# Designing a minibinder against peptidyl-prolyl cis-trans isomerase

The target is peptidyl-prolyl cis-trans isomerase.

Target sequence: MAKEASGNVYFDVYANEESLGRIVMKLEDDIVPKTAKNFRTLCERPKGEGYKGSTFHRIIPGFMVQGGDYTAHNGTGGRSIYGEKFPDENFELKHTKEGILSMANCGAHTNGSQFFITLGKTQWLDEKHVVFGEVVEGMDVVHKIAKYGSESGQVKKGYRIEIRDCGVLGSN

Starting binder sequence: MKKEFSEKQKEKLKEILEELGVDDDVDEFIEDYQELYPDDNAGGVDLSFILDYLMNTDDPEDYENAAKVLRAYVRAVKRAKKKR

Computed backbone of the complex, before any changes:
């Protein structure tokens, strides 16, 4: 009962003006409370201050879809709610399957706001990237996002893959 | 702050390059990779992780999963090089 305030989070994803659908994600608040709090908080912030209006800027089919750079929109930016970067909290959760939610980084202890969702098992990232959740609904939407990527990670020319809306389920 | 690669890592990368018919020098490929993926774990940390994993895993499925991503990186670097 006391944990109902830590509900699942969602993204409503668009390719340009076409809805791809909703992704719902469970965050592992008990295992990685600081990392989960960062992600949930950025889902709640208004456009320009968190994930709302940001994009999936690096999409590699068969590997992962990456987003969360809400300041530079190209992989060079983003920041956490704690400051520019925060430490790797732990590596208890592993990259075991598609739909794993994990932090992007620039090396040890450089977590900001960028994250990725796996499109398969990516075990070589274990002990290097902090896993903090998983997709529980809308994996078909993640697969739709993947179709707009490329081996270089560049998004298909003419398309912007946007988190048009996001938030915490059960919140008003 | 470019990542240095071990001789074993370079040998594994050379093996993959040869499998794909890529005759590039290993050091040239690493430089081109780091230019294409400047935000990918400090200029090649992700490539280093994949190479280490491929050298140390004896599970064929795990090997193939990592190798698919490495081969995609190789093709992407080659494609980007042709545009120069």
């Amino acid at each position: 009962m006391a944990k109902e305030a830590s509900g699942n989070v969602y993204f409503d994803v668009y390719a340009n003006e076409e809805s791809l659908g909703r992704i719902v994600m469970k965050l592992e608040d008990d295992i990685v409370p600081k990392t989960a709090k960062n992600f949930r908080t950025l889902c709640e912030r208004p456009k320009g201050e968190g994930y709302k209006g940001s994009t999936f800027h690096r999409i590699i089919p068969g590997f992962m879809v990456q987003g969360g750079d809400y300041t530079a929109h190209n992989g060079t930016g983003g920041r956490s709610i704690y400051g520019e970067k925060f430490p790797d909290e732990n590596f208890e959760l592993k990259h075991t399957k598609e739909g794993i939610l994990s932090m992007a980084n620039c090396g040890a202890h450089t977590n900001g706001s960028q994250f990725f969702i796996t499109l398969g098992k990516t075990q070589w990232l274990d002990e290097k990237h902090v896993v903090f959740g998983e997709v529980v609904e809308g994996m078909d939407v993640v697969h739709k996002i993947a179709k707009y990527g490329s081996e270089s990670g560049q998004v298909k020319k003419g398309y912007r893959i946007e988190i048009r809306d996001c938030g915490v389920l059960g919140s008003n | 702050m470019k990542k240095e690669f071990s001789e074993k890592q370079k040998e594994k990368l050379k093996e993959i390059l040869e499998e794909l018919g890529v005759d590039d020098d290993v050091d040239e490929f690493i430089e081109d990779y780091q230019e294409l993926y400047p935000d990918d774990n400090a200029g090649g940390v992700d490539l280093s992780f994949i190479l280490d994993y491929l050298m140390n895993t004896d599970d064929p499925e795990d090997y193939e999963n990592a190798a698919k991503v490495l081969r995609a990186y190789v093709r992407a670097v080659k494609r980007a090089k042709k545009k120069r």

Every structure and every effect on binding described here is computed, not measured.

## Helix 4 and the target surfaces at E151 and W124

Q: Binder A76, in helix 4, rests against target E151 and S152. What does A76H do?

A: Computed binding goes down, and the starting sequence remains the working design. The candidate cannot be placed reliably on the target, perhaps because an imidazole ring needs more room than alanine's methyl group.

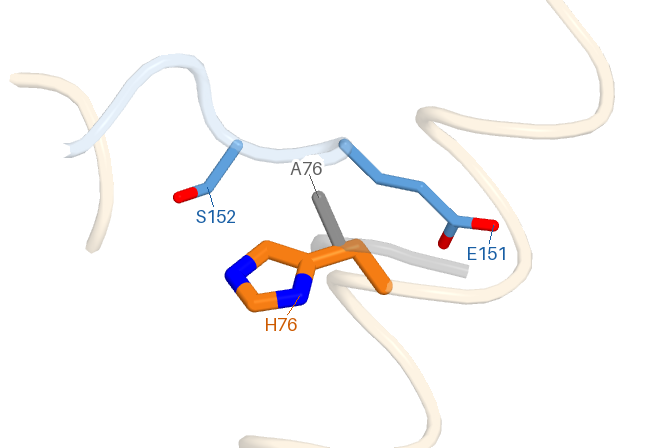
A76H beside target E151 and S152, with the old side chain gray, the new one orange and target residues blue. Each close-up shows one of several predicted models, with close polar atoms joined by dashes; the text counts only contacts that most of the models share.

Q: Binder N65, in helix 4, only grazes target Q123 and W124. How does N65D fare?

A: It is predicted to be harmless, but is not kept. Aspartate, similar in size to asparagine, forms a hydrogen bond to target Q123 that apparently adds little.

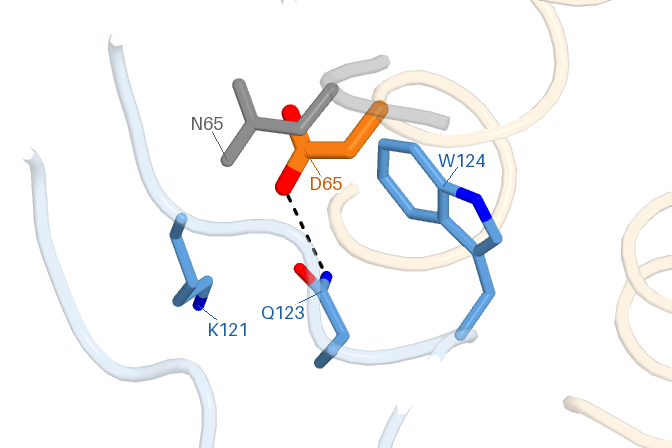
N65D with target K121, Q123 and W124.

Q: Binder A66, in helix 4, lies against target W124. What follows from A66W?

A: A large predicted loss, so alanine stays. No dependable binding arrangement emerges, which suggests that a second indole cannot fit against the target's tryptophan.

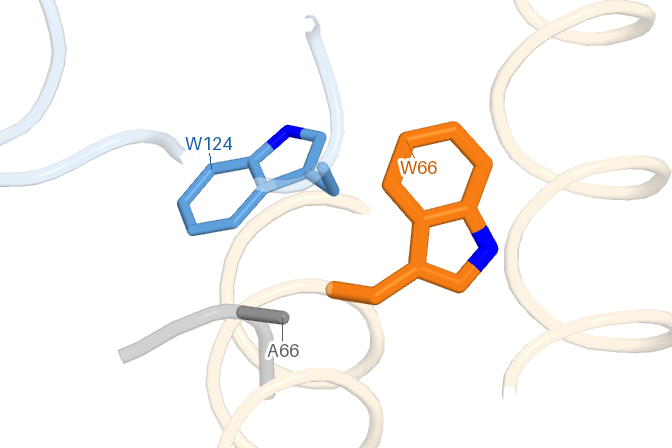
A66W with target W124.

Q: Binder D62, in helix 4, forms a salt bridge with target K121 and touches target Q123, hydrogen-bonding to it through both backbone and side chain. Does D62N matter?

A: Computed binding is about level, and D62 stays. The neutral amide hydrogen-bonds to K121 and keeps the packing and backbone bond with Q123. Elsewhere, binder V45 meets target R58, while binder R75 stops packing against target E151. These changes may offset one another.

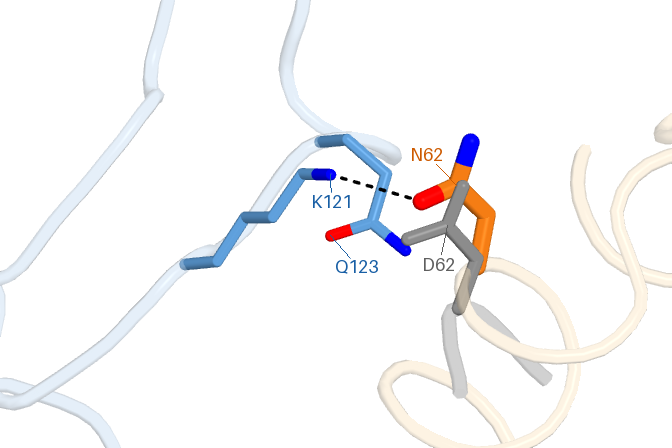
D62N with target K121 and Q123.

Q: Binder A72, in helix 4, contacts target E151. What is the effect of A72I?

A: This candidate is a far better predicted binder and becomes the working design. Isoleucine touches the same residue, so the contacts alone do not explain the gain. Its branched hydrocarbon may fill the space beside E151 more fully.

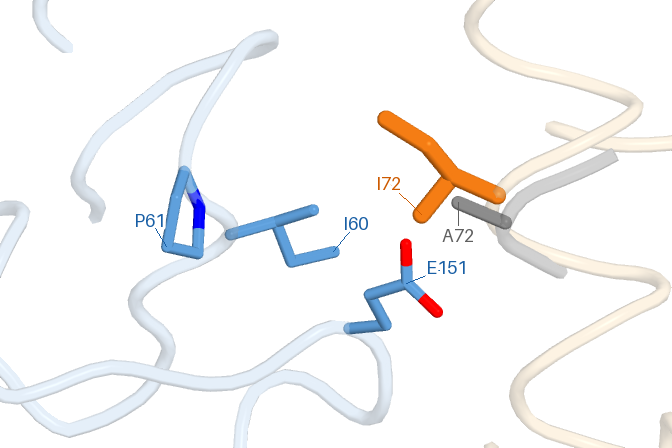
A72I with target I60, P61 and E151.

Q: With I72 in place, binder A76 still meets target E151 and S152. What does A76H do in this setting?

A: Computed binding goes down sharply, and A76 is retained. The binder shifts, and histidine touches S152 but not E151. Crowding by the ring would fit both results here.

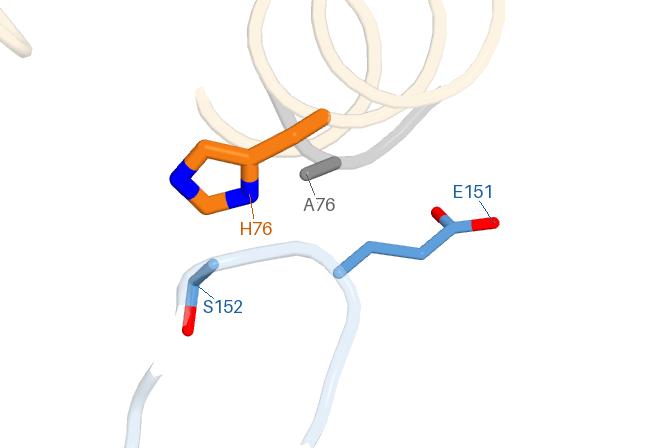
A76H with target E151 and S152.

## Helices 3 and 4 and the neighboring loop

Q: Binder Y53, in helix 3, lies against target Q123 and W124 and hydrogen-bonds to Q123. How does Y53H compare?

A: Predicted binding hardly moves, and Y53 stays. Histidine loses the hydrogen bond but still touches both residues, suggesting that ring packing matters more than tyrosine's hydroxyl.

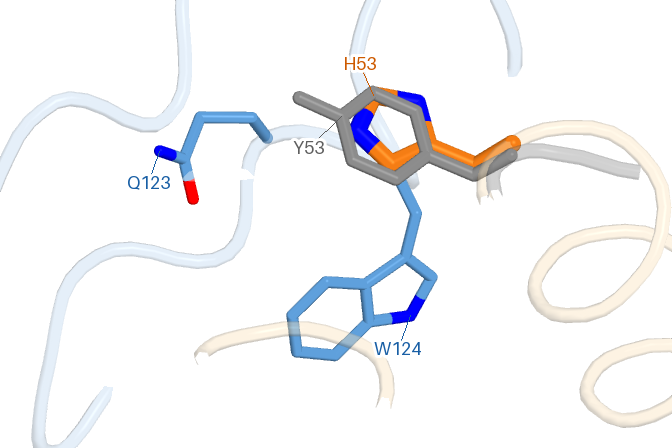
Y53H with target Q123 and W124.

Q: Binder R75, in helix 4, packs against target E151 and forms a salt bridge with it. What happens with R75K?

A: It is predicted to be harmful and is dropped. Lysine keeps the packing but loses the salt bridge despite its positive charge. Arginine's longer reach and broad guanidinium group probably suit this carboxylate better.

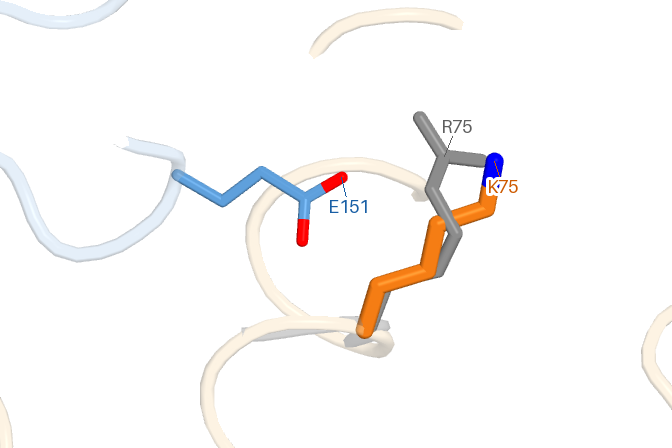
R75K with target E151.

Q: Binder N65 now brushes target K121, Q123 and W124. What comes of N65W?

A: The candidate is a much poorer predicted binder and is set aside. Its position on the target becomes uncertain. Since aspartate is tolerated here, the indole's bulk is the likely problem.

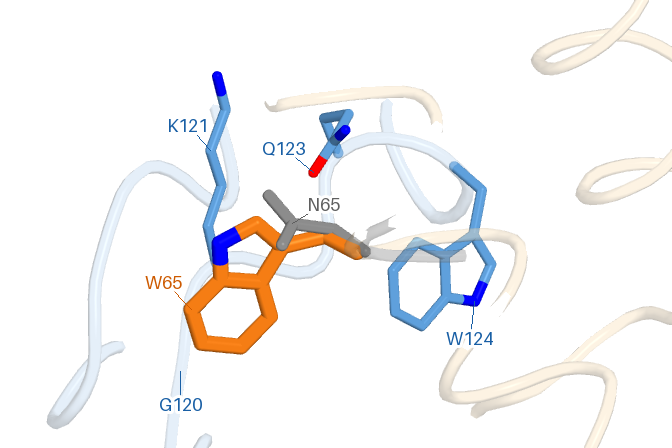
N65W with target G120, K121, Q123 and W124.

Q: Binder A66 still sits against target W124. How does A66L fare?

A: Computed binding falls steeply, so alanine remains. Again there is no trustworthy model of the complex. Leucine often pairs well with aromatic rings, but this gap seems too narrow for it.

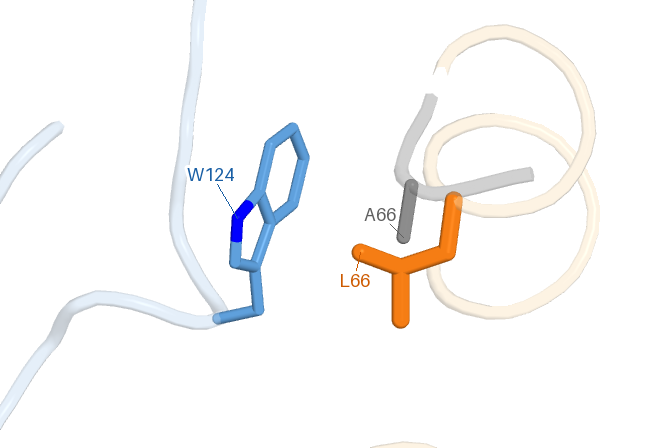
A66L with target W124.

Q: Binder D46, in the loop before helix 3, makes only glancing contact with target H129. What does D46S change?

A: Very little in predicted binding, and it is not adopted. Serine has no consistent partner on the target, so this side chain probably contributes little.

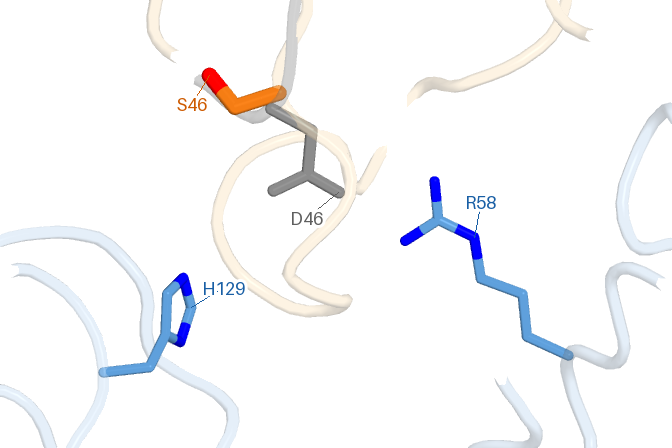
D46S with target R58 and H129.

Q: Binder F49, in helix 3, leans on target K128. What is the result of F49E?

A: It is predicted to be harmless, and the working design is unchanged. Glutamate touches K128 without forming a salt bridge, and binder V45 gains contact with target F63. The aromatic ring appears dispensable.

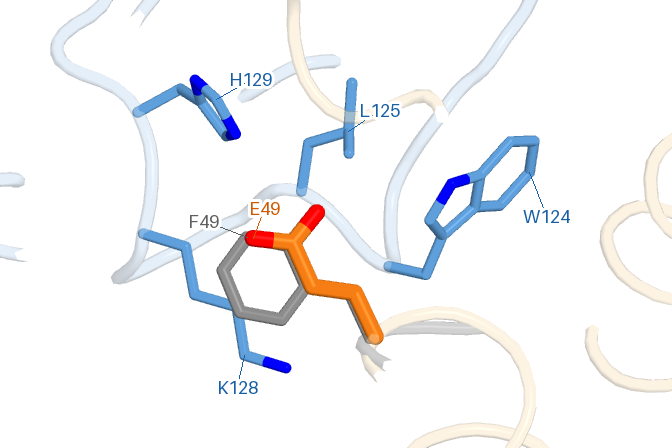
F49E with target W124, L125, K128 and H129.

Q: Binder I72 rests against target E151. What does I72R do?

A: It brings a large predicted loss, and I72 stays. Although arginine could in principle pair with glutamate, the binder finds no reliable placement. The site may have little room for a long, charged side chain.

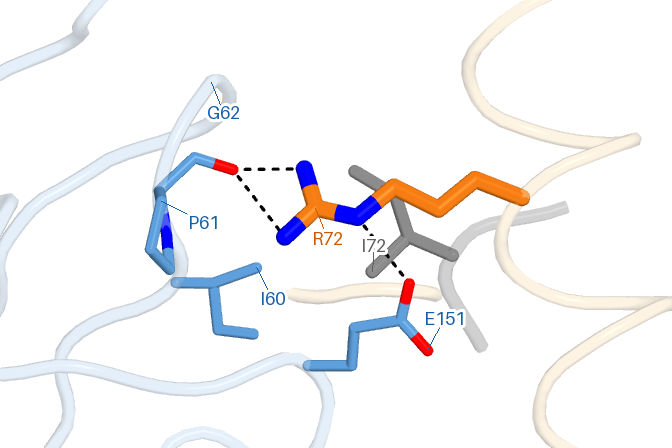
I72R with target I60, P61, G62 and E151.

## Around target R58, F63 and W124

Q: Binder Y73, in helix 4, only skims target R58 and F63. How does Y73T compare?

A: Computed binding goes up, and T73 joins the working design. Threonine has no stable target contact, but the binder shifts and its V45 settles against target F63. The benefit is probably indirect, with removal of the ring letting the loop sit better.

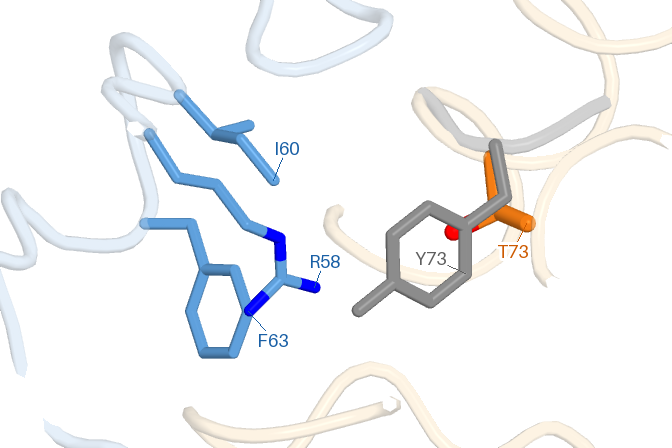
Y73T with target R58, I60 and F63.

Q: Binder F49 still contacts target K128. What follows from F49S?

A: A predicted gain, which is carried forward. Serine hydrogen-bonds to K128 and touches target W124, while the backbone of binder V45 gains a hydrogen bond to W124. A small polar residue may allow a closer fit than phenylalanine or glutamate, though the glutamate candidate lacks T73 and is not strictly comparable.

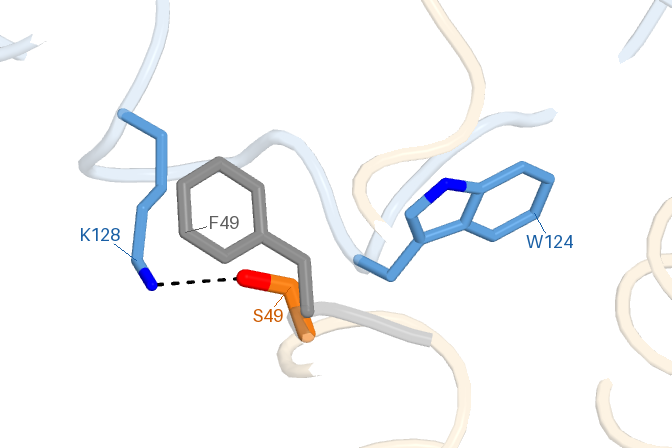
F49S with target W124 and K128.

Q: Binder G43, in the loop, hydrogen-bonds through its backbone to target R58. What is the effect of G43F?

A: This is a poorer predicted binder, so glycine stays. The hydrogen bond disappears, and phenylalanine merely grazes target R58, Q66, N105 and H129. Glycine's small size or flexibility probably lets the backbone reach R58.

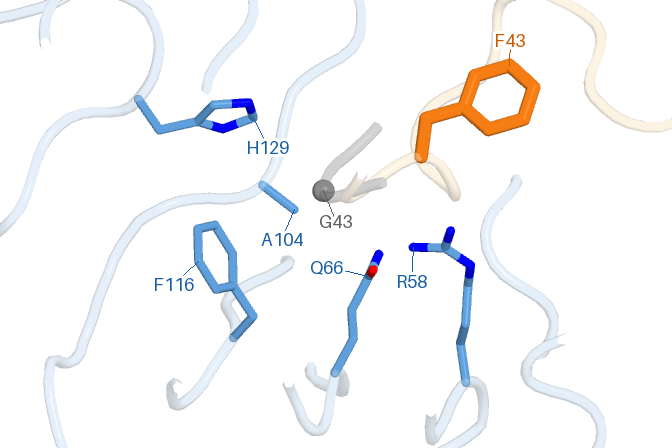
G43F with target R58, Q66, A104, F116 and H129.

Q: Binder A66 remains in contact with target W124. What happens with A66I?

A: It is predicted to be very harmful and is not kept. Isoleucine touches target Q123 and W124. Binder Y37 gains a hydrogen bond to the backbone of target E151, while binder S49 packs against target K128 and binder D52 forms a salt bridge with it. However, binder G43, V45 and Y53 lose their hydrogen bonds to target R58, W124 and Q123, respectively. As with tryptophan and leucine, extra bulk probably disturbs the fit, and the new contacts do not compensate.

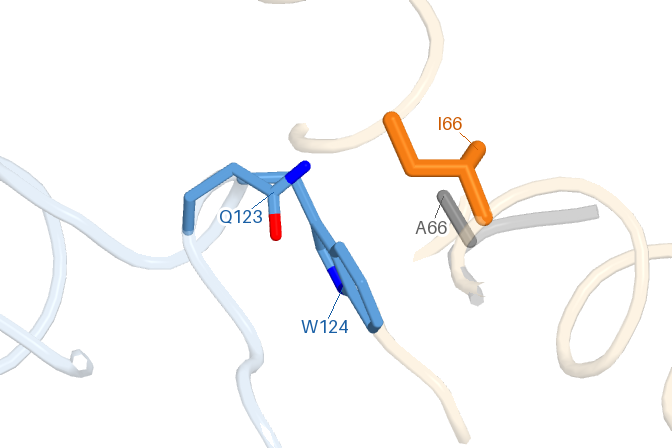
A66I with target Q123 and W124.

## The whole interface

The best design carries A72I, Y73T and F49S. It is a far better predicted binder than the start, with a confidently modelled interface.

Final sequence: MKKEFSEKQKEKLKEILEELGVDDDVDEFIEDYQELYPDDNAGGVDLSSILDYLMNTDDPEDYENAAKVLRITVRAVKRAKKKR

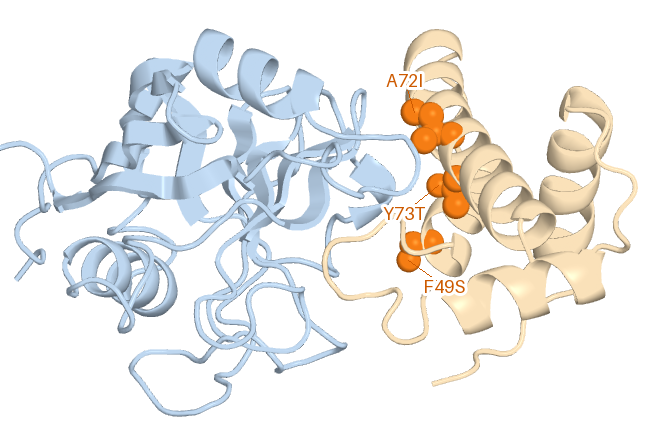
The final complex, with the target pale blue, the binder pale orange and the side chains changed by F49S, A72I and Y73T as orange spheres.

The predictions favor a close fit around target W124, built from binder S49, I50, Y53, A66 and V69. Position 66 does best as alanine, position 49 as a small polar residue, and position 53 accepts either ring tried. Nearby, aspartate or asparagine at binder position 62 can engage target K121.

Around target E151, they favor a branched hydrophobic residue at binder position 72, arginine at 75 and alanine at 76, with binder R79 adding another salt bridge.

The binder's loop works largely through its backbone: A42 hydrogen-bonds to target Q66 and N105, G43 to target R58, and V45 to target W124. Glycine is preferred at 43, and threonine at 73 seems to help V45 lie against target F63.

The substitutions to avoid, by these predictions, are bulky residues at binder positions 43, 65, 66 and 76, arginine at 72 and lysine at 75.